# Mutating a minibinder against a FeoA-like protein

The target was the ferrous iron transporter FeoA-like domain-containing protein.

Target sequence: MKLTELPAFSPALVTGVVDAHDGDLISNRLRELGFVTGEEVKVVGRGPIGADPLLIQIGFTRFALRRSEAARVTVERAA

Starting binder sequence: SFLEIFEDAATGVNLFQALYKSMSKRERRELAKEVIPKVKKVIKAMEKRLEEGPDENIRAYLEFFKDNLRRLERVAS

Here is the predicted structure of the unmutated complex.
């Protein structure tokens, strides 16, 4: 499932990052930021403009990702 | 407006995070000095919003901005 489909505060594991197109610099950046298979992730907040950006916790770090960016991240729920 | 203050601070933090590895020590210091006042402004605005009532999303983003402010101030020193 996509990270954008994850309910708030539901823990999940990253399964990968999918390019939106060839040469996708956003997906490459996400991998560099630590969105790699096996990392624990959850949505810990929603922004003031249409629930955007999403506040994503991965490990001990937090990132404010737009929904279009977060949609590149695939996850599997713990439950 | 609150939305403009939020977007300004969020954009600054996102830029700092995205470019961190590609910047020199001097460039990191200079960018951090530019972002710090934006982050301080949004923290103040968010604290004011919480005086008007509880908001879990505001509280989560407040923690995010406070954590980033500590890092920015350390880099800027």

All structures and effects on binding were computed, and none was tested experimentally.

## Round 1: F6M, N57W, A60N

In the starting design, the first reference, binder F6 in helix 1 rested on target P48 and P53. In helix 3, N57 hydrogen-bonded to the backbone of target R46, and A60 grazed the target's strands. With F6M, N57W and A60N, the binder was predicted to bind far less readily. No reliable complex emerged, so the loss could not be traced to one mutation.

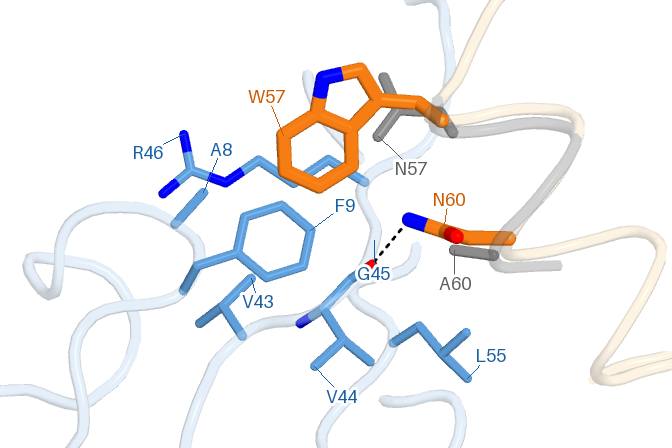
N57W and A60N are shown with old side chains gray, new ones orange and target residues, including V44, R46 and L55, blue. In every panel, a dashed line is a polar contact in that particular model; the text follows the consensus of the predictions, so the two can differ.

## Round 2: F2S, F6Y, E63F, F64W

Binder F2 and F6 met target P48, E63 formed a salt bridge with target R62, and F64 covered target L55, R62, F63 and A64. Binding was modelled for F2S, F6Y, E63F and F64W, which hurt it severely. The binder could not be placed confidently, perhaps because a charge pair was removed while two packed rings were enlarged.

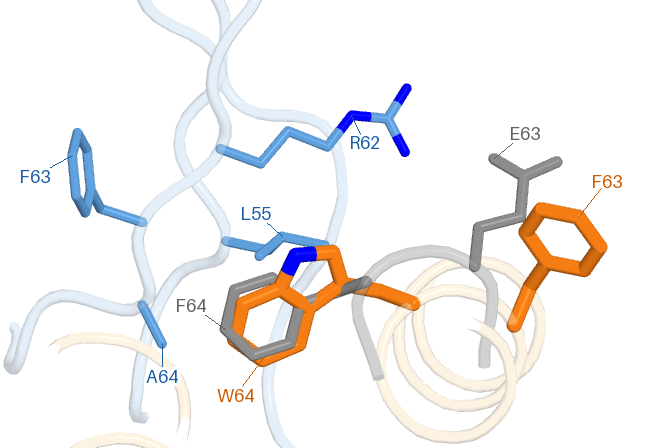
F64W and E63F are shown beside target L55, R62, F63 and A64.

## Round 3: F6Y, E7F, A18G

Along binder helix 1, F6 touched target P48 and P53, E7 target I49, and A18 target R29. Judged against the reference, F6Y, E7F and A18G conferred much weaker predicted binding. No dependable pose was found. Added bulk may have crowded the target loop, and glycine may have loosened the helix.

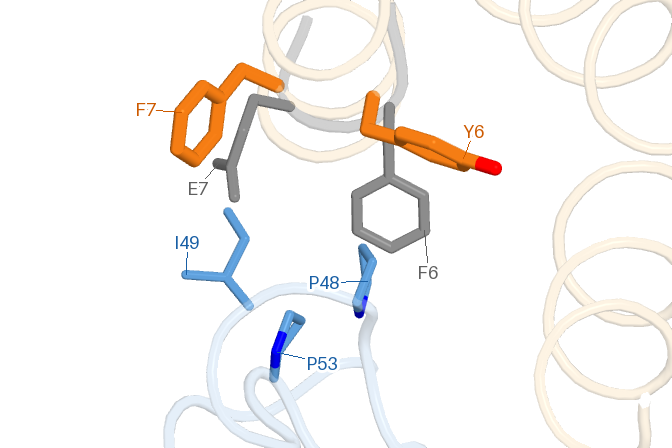
F6Y and E7F are laid onto the earlier pose, near target P48, I49 and P53.

## Round 4: N14G, V42I, D55N, Y61F

Binder Y61 lay against target R46, G47 and L55 and hydrogen-bonded to the backbone of target P53. Binder N14 skimmed target A64, while V42 and D55 had no lasting contact. Carrying N14G, V42I, D55N and Y61F, the binder was expected to bind about as before, and the reference stayed. F61 lacked the hydrogen bond but kept the packing and added target G45, suggesting that the hydroxyl was dispensable.

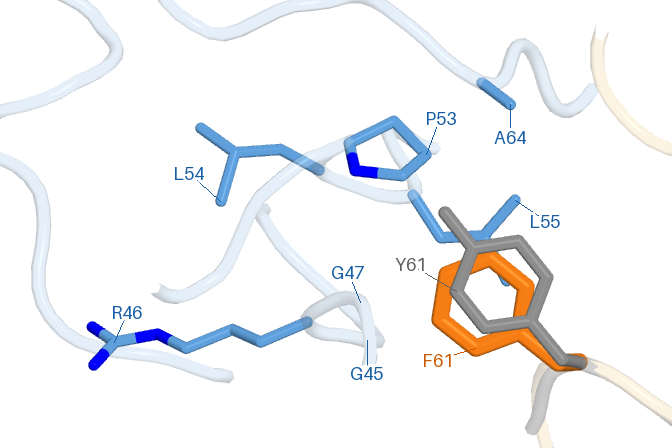
Y61F is shown among target G45, R46, G47, P53 and L55.

## Round 5: F6I, E7S, Q17F, Y61W

Binder F6 and E7 contacted the target's P48–P53 loop, Q17 hydrogen-bonded to the backbone of target R62, and Y61 sat against target R46, G47 and L55. Binding was computed for F6I, E7S, Q17F and Y61W, which weakened it greatly. There was no trustworthy complex to inspect, although phenylalanine's side chain could not have replaced glutamine's hydrogen bond.

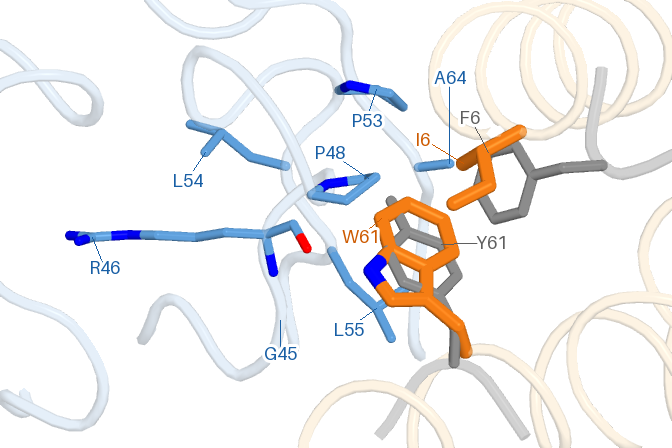
Y61W and F6I are shown with target R46, P48, P53 and L55.

## Round 6: F6M, A18Q, N57L, F64E

Binder F6 met the target's loop prolines, A18 target R29, N57 target R46, and F64 the patch around target L55. Relative to the reference, F6M, A18Q, N57L and F64E sharply diminished predicted binding. The pose became uncertain. Placing a carboxylate against leucine was one plausible cost among the four changes.

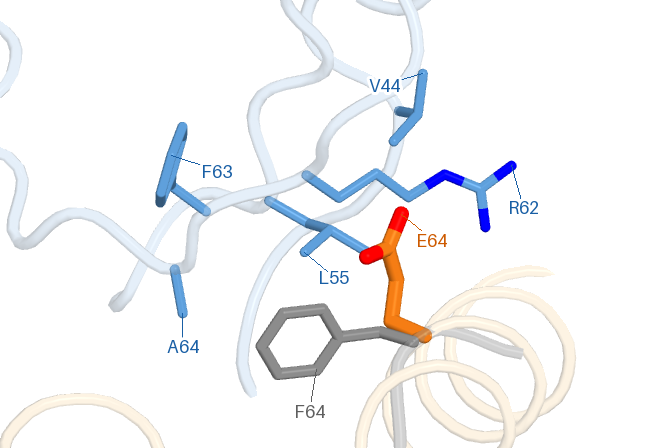
F64E is laid onto the earlier pose, beside target V44, L55, R62 and A64.

## Round 7: A18T, R59A, Y61F

Binder A18 touched target R29, R59 had no stable partner, and Y61 hydrogen-bonded to the backbone of target P53. With A18T, R59A and Y61F, the binder was predicted to bind far more readily and became the reference.

F61 rested on target G45, R46, G47 and L55, while T18 brushed target R29, L33 and E69. Elsewhere, binder F6 reached target G47, A10 met target P53, and N14 hydrogen-bonded to target E69, suggesting a better seating of helix 1. Y61F had also belonged to the neutral set of round 4, so it could not be given the credit alone.

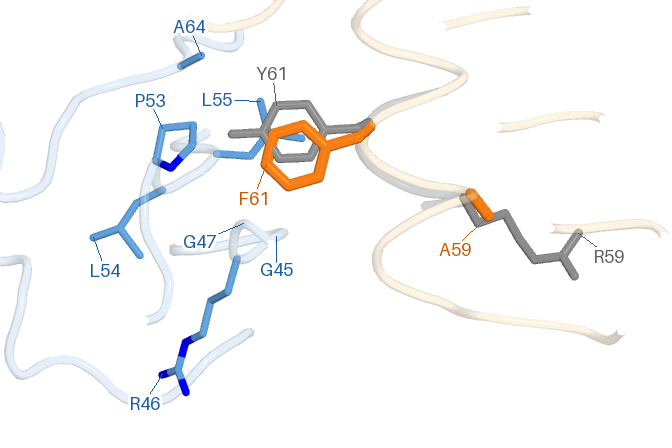
Y61F and R59A are shown with target G45, R46, G47, P53 and L55.

## Round 8: N14S, L19G, Y20F, S22R

Binder N14 hydrogen-bonded to target E69 and the backbone of target A64. In the loop after helix 1, L19 leaned on target R29, S22 grazed it, and Y20 made no lasting contact. Binding was modelled for N14S, L19G, Y20F and S22R, which helped it, and all four were carried forward.

F20 settled among target I26, R29, L30, L65 and E69. S14 kept the bond to target A64 and packed against it, while binder T18 met target L33 and bonded through its backbone to target R29. Losing the hydroxyl probably let the ring enter a largely hydrophobic site, perhaps aided by the flexible G19.

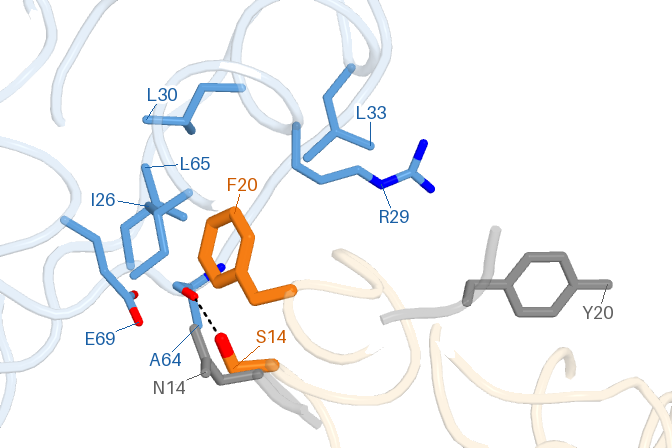
Y20F and N14S are shown near target I26, R29, L30, A64 and L65, with the old binder laid onto the new pose.

## Round 9: F6V, E7L, Q17Y, F61T

Binder F6 and F61 both touched target G47, E7 now paired with target R66, and Q17 bonded to the backbones of target R62 and A64. Judged against the reference, F6V, E7L, Q17Y and F61T conferred far poorer predicted binding. No convincing pose remained. Small branched side chains may have been unable to cover the surface that the two rings had occupied.

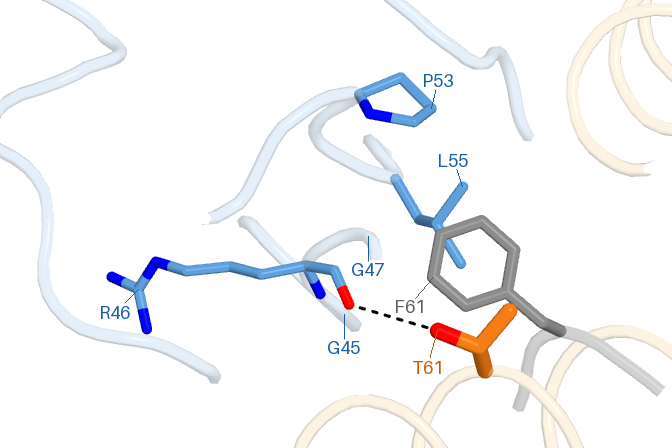
F61T is shown against target G45, R46, G47, P53 and L55.

## Round 10: S14L, T18Q, F61L, F64Q

Binder S14 sat against target A64, T18 met target L33, and F61 and F64 shared target L55. After S14L, T18Q, F61L and F64Q, the binder was expected to bind much less readily. Its placement was unreliable, possibly reflecting crowding at position 14 and the loss of aromatic packing from helix 3.

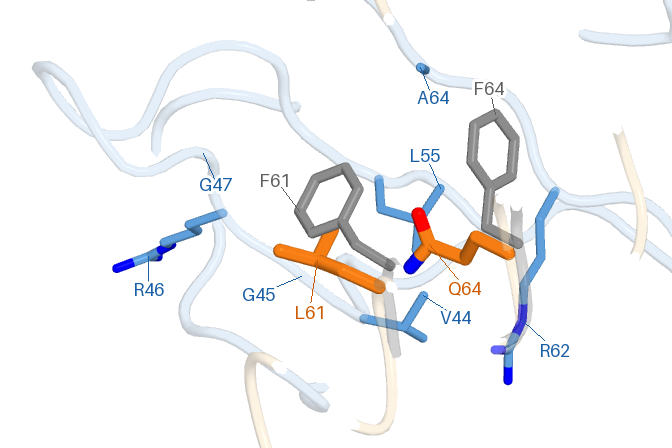
F61L and F64Q are laid onto the earlier pose, near target G45, L55, R62 and A64.

## Round 11: A10V, T11D, E56V

Binder A10 lightly touched target P53, T11 hydrogen-bonded to target R66, and E56 grazed target F9. Binding was computed for A10V, T11D and E56V, which hurt it.

V10 packed against target P53, and salt bridges joined binder D11 to target R66 and binder R22 to target E32. However, binder F6 left target G47, and target A64 lost its packing with binder S14 and its bond to Q17. The new charge pairs apparently did not repay this poorer fit.

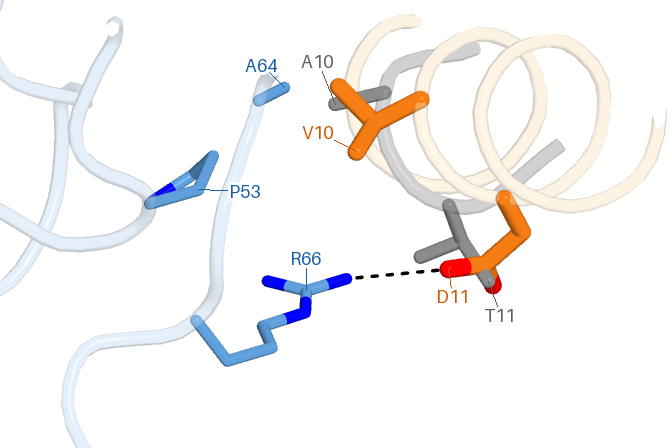
A10V and T11D are shown beside target P53, A64 and R66.

## Round 12: A10V, T11D, K33L

Binder A10 and T11, next to target P53 and R66, were mutated again, along with K33, which had no steady target contact from helix 2. Compared with the reference, A10V, T11D and K33L diminished predicted binding. The same salt bridges formed and the same helix 1 contacts disappeared, implicating the shared pair of mutations without separating them.

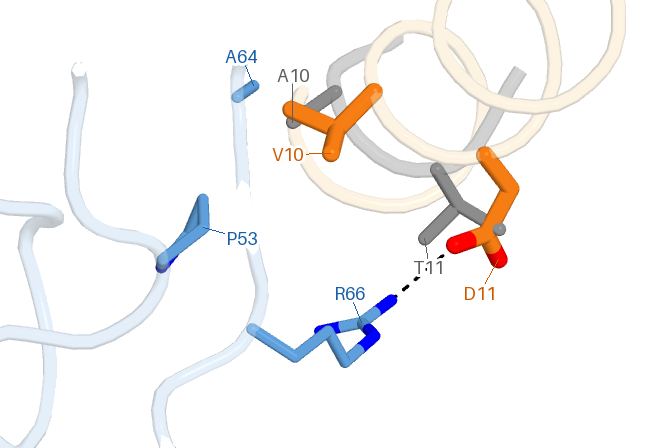
A10V and T11D are shown with target P53, A64 and R66.

## Round 13: F6G, E7R, Q17F, N57D

Binder F6 covered target G47, P48 and P53, E7 paired with target R66, and Q17 and N57 bonded to the target backbone. With F6G, E7R, Q17F and N57D, the binder was predicted to bind far less readily. No credible complex was obtained. Removing a ring and facing one arginine with another were both likely penalties.

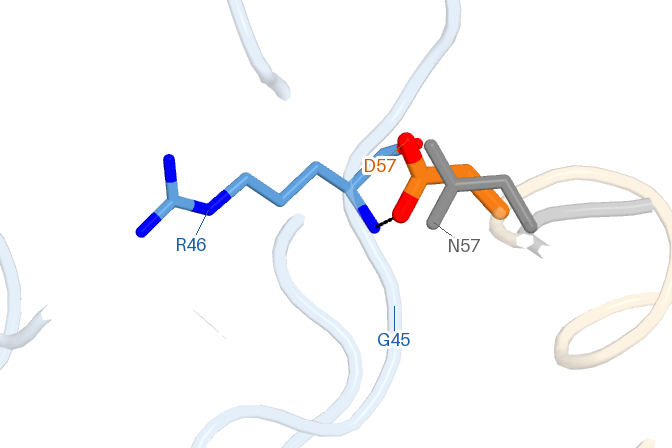
N57D is shown next to target G45 and R46.

## Round 14: F2Y, A10V, K21R, E56V

Binder F2 and K21 had no persistent contacts in the reference, while A10 and E56 only brushed target P53 and F9, respectively. Binding was modelled for F2Y, A10V, K21R and E56V, which improved it, giving a new reference.

Of the new residues, only V10 engaged the target, its larger nonpolar side chain resting on P53. This made it a plausible, though unisolated, source of the gain, and pointed to T11D as the likely liability in rounds 11 and 12.

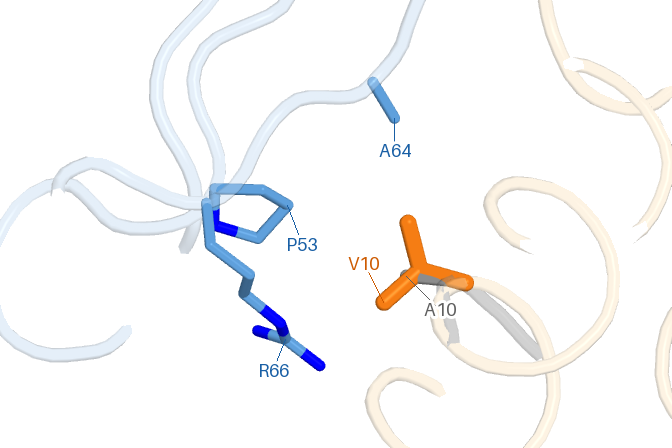
A10V is shown near target P53, A64 and R66.

## Round 15: F20Y, F61Y, E63I

Binder F20 occupied the site around target I26, L30 and L65, F61 lay over target G45–G47, P53 and L55, and E63 paired with target R62. Judged against the reference, F20Y, F61Y and E63I conferred greatly reduced predicted binding.

Y20 left its site, and I63 could not keep the salt bridge. Y61 regained the backbone bond to target P53 but lost both glycine contacts. The two hydroxyls seemed to interfere with close packing.

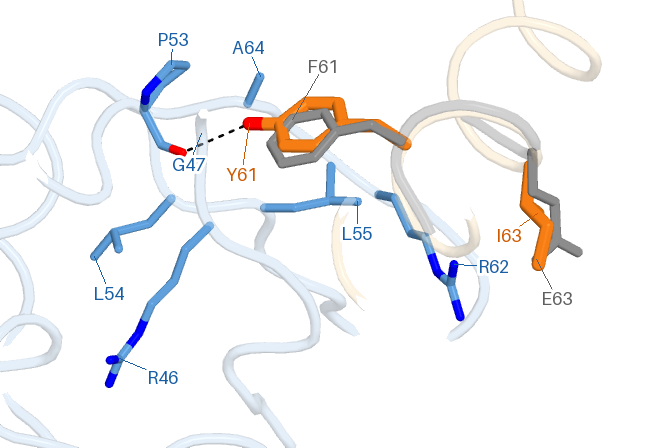
F61Y and E63I are shown with target R46, P53, L55 and R62.

## Round 16: L3Y, E7W, Q17Y, F64W

Binder L3 touched target P48 and I49, E7 paired with target R66, and Q17 and F64 engaged the target's R62–A64 strand. Bearing L3Y, E7W, Q17Y and F64W, the binder was expected to bind less readily.

All four aromatics found contacts, with W7 lying on target D52, P53 and R66. Yet the salt bridge was gone, and binder T11 and S14 lost their hydrogen bonds, suggesting that the bulk displaced helix 1.

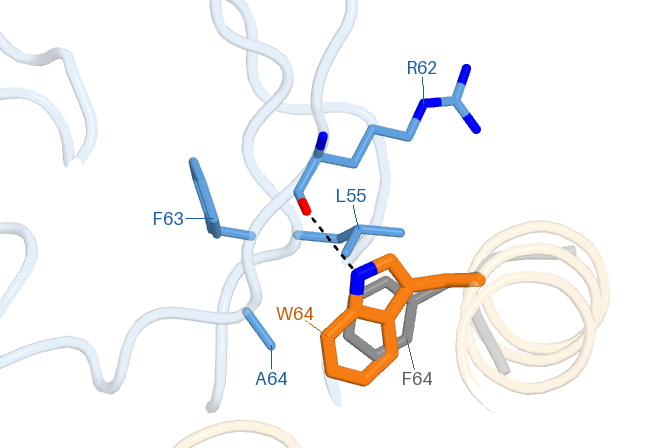
F64W is shown against target L55, R62, F63 and A64.

## Round 17: S14N, T18A, G19L, F20Y

Binder S14 bonded to target A64, T18 and G19 adjoined target R29, and F20 filled the neighbouring hydrophobic site. Binding was computed for S14N, T18A, G19L and F20Y, all returns to starting residues, which hurt it badly.

N14 kept the backbone bond and A18 touched target R29, but neither L19 nor Y20 held the target, and binder T11 and Q17 each lost a hydrogen bond. Tyrosine again appeared unsuited to position 20.

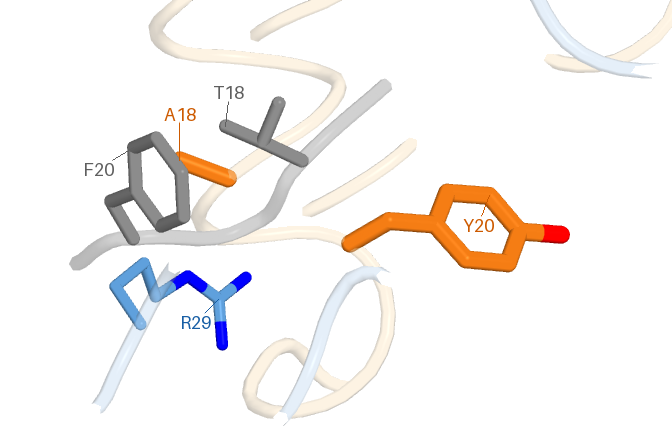
F20Y and T18A are shown near target R29, with the old binder laid onto the new pose.

## Round 18: L3M, E7Y, V10W, G19D

Binder L3 and V10 rested on the target's P48–P53 loop, E7 paired with target R66, and G19 skimmed target R29. Against the reference, L3M, E7Y, V10W and G19D conferred weaker predicted binding.

Y7 bonded to the backbones of target I49 and D52, W10 bonded to that of target A64, and D19 paired with target R29. Binder T11 and S14 nevertheless lost their hydrogen bonds, so large side chains may again have disturbed the fit.

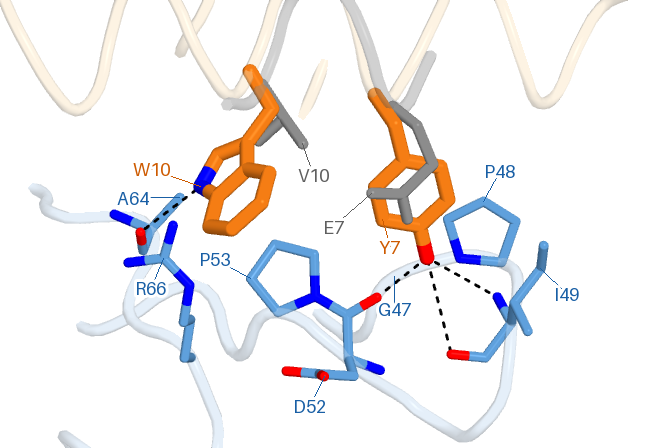
E7Y and V10W are shown among target I49, D52, P53, A64 and R66.

## The final design and what the target favors

The best design came from round 14. It combined A18T, R59A and Y61F, then N14S, L19G, Y20F and S22R, and finally F2Y, A10V, K21R and E56V. Its interface was modelled confidently, and its predicted binding far exceeded that of the start.

Final sequence: SYLEIFEDAVTGVSLFQTGFRRMSKRERRELAKEVIPKVKKVIKAMEKRLEEGPDVNIAAFLEFFKDNLRRLERVAS

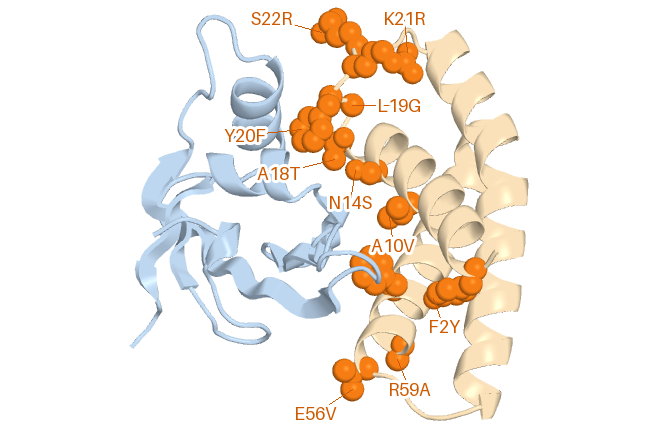
The final complex is shown with the target pale blue, the binder pale orange and side chains that differ from the start as orange spheres.

Because mutations always came in groups, preferences at single positions remained inferences. The predictions favored phenylalanine at four binder positions: F6 on the target's loop prolines, F20 among target I26, L30 and L65, and F61 and F64 around target L55. Aliphatic L3 and V10 extended the packing on the loop. Polar S14, Q17 and N57 supplied hydrogen bonds to the target backbone, T11 and T18 engaged target R66 and R29, and acidic E7 and E63 paired with target R66 and R62.

The predictions disfavored every set that replaced binder F6, Q17 or F64, as well as those that restored tyrosine at 20, put aspartate at 11 or placed large aromatics at 7 and 10. They favored keeping helix 1 closely fitted at target A64 over gaining new salt bridges or hydrogen bonds at the expense of that fit.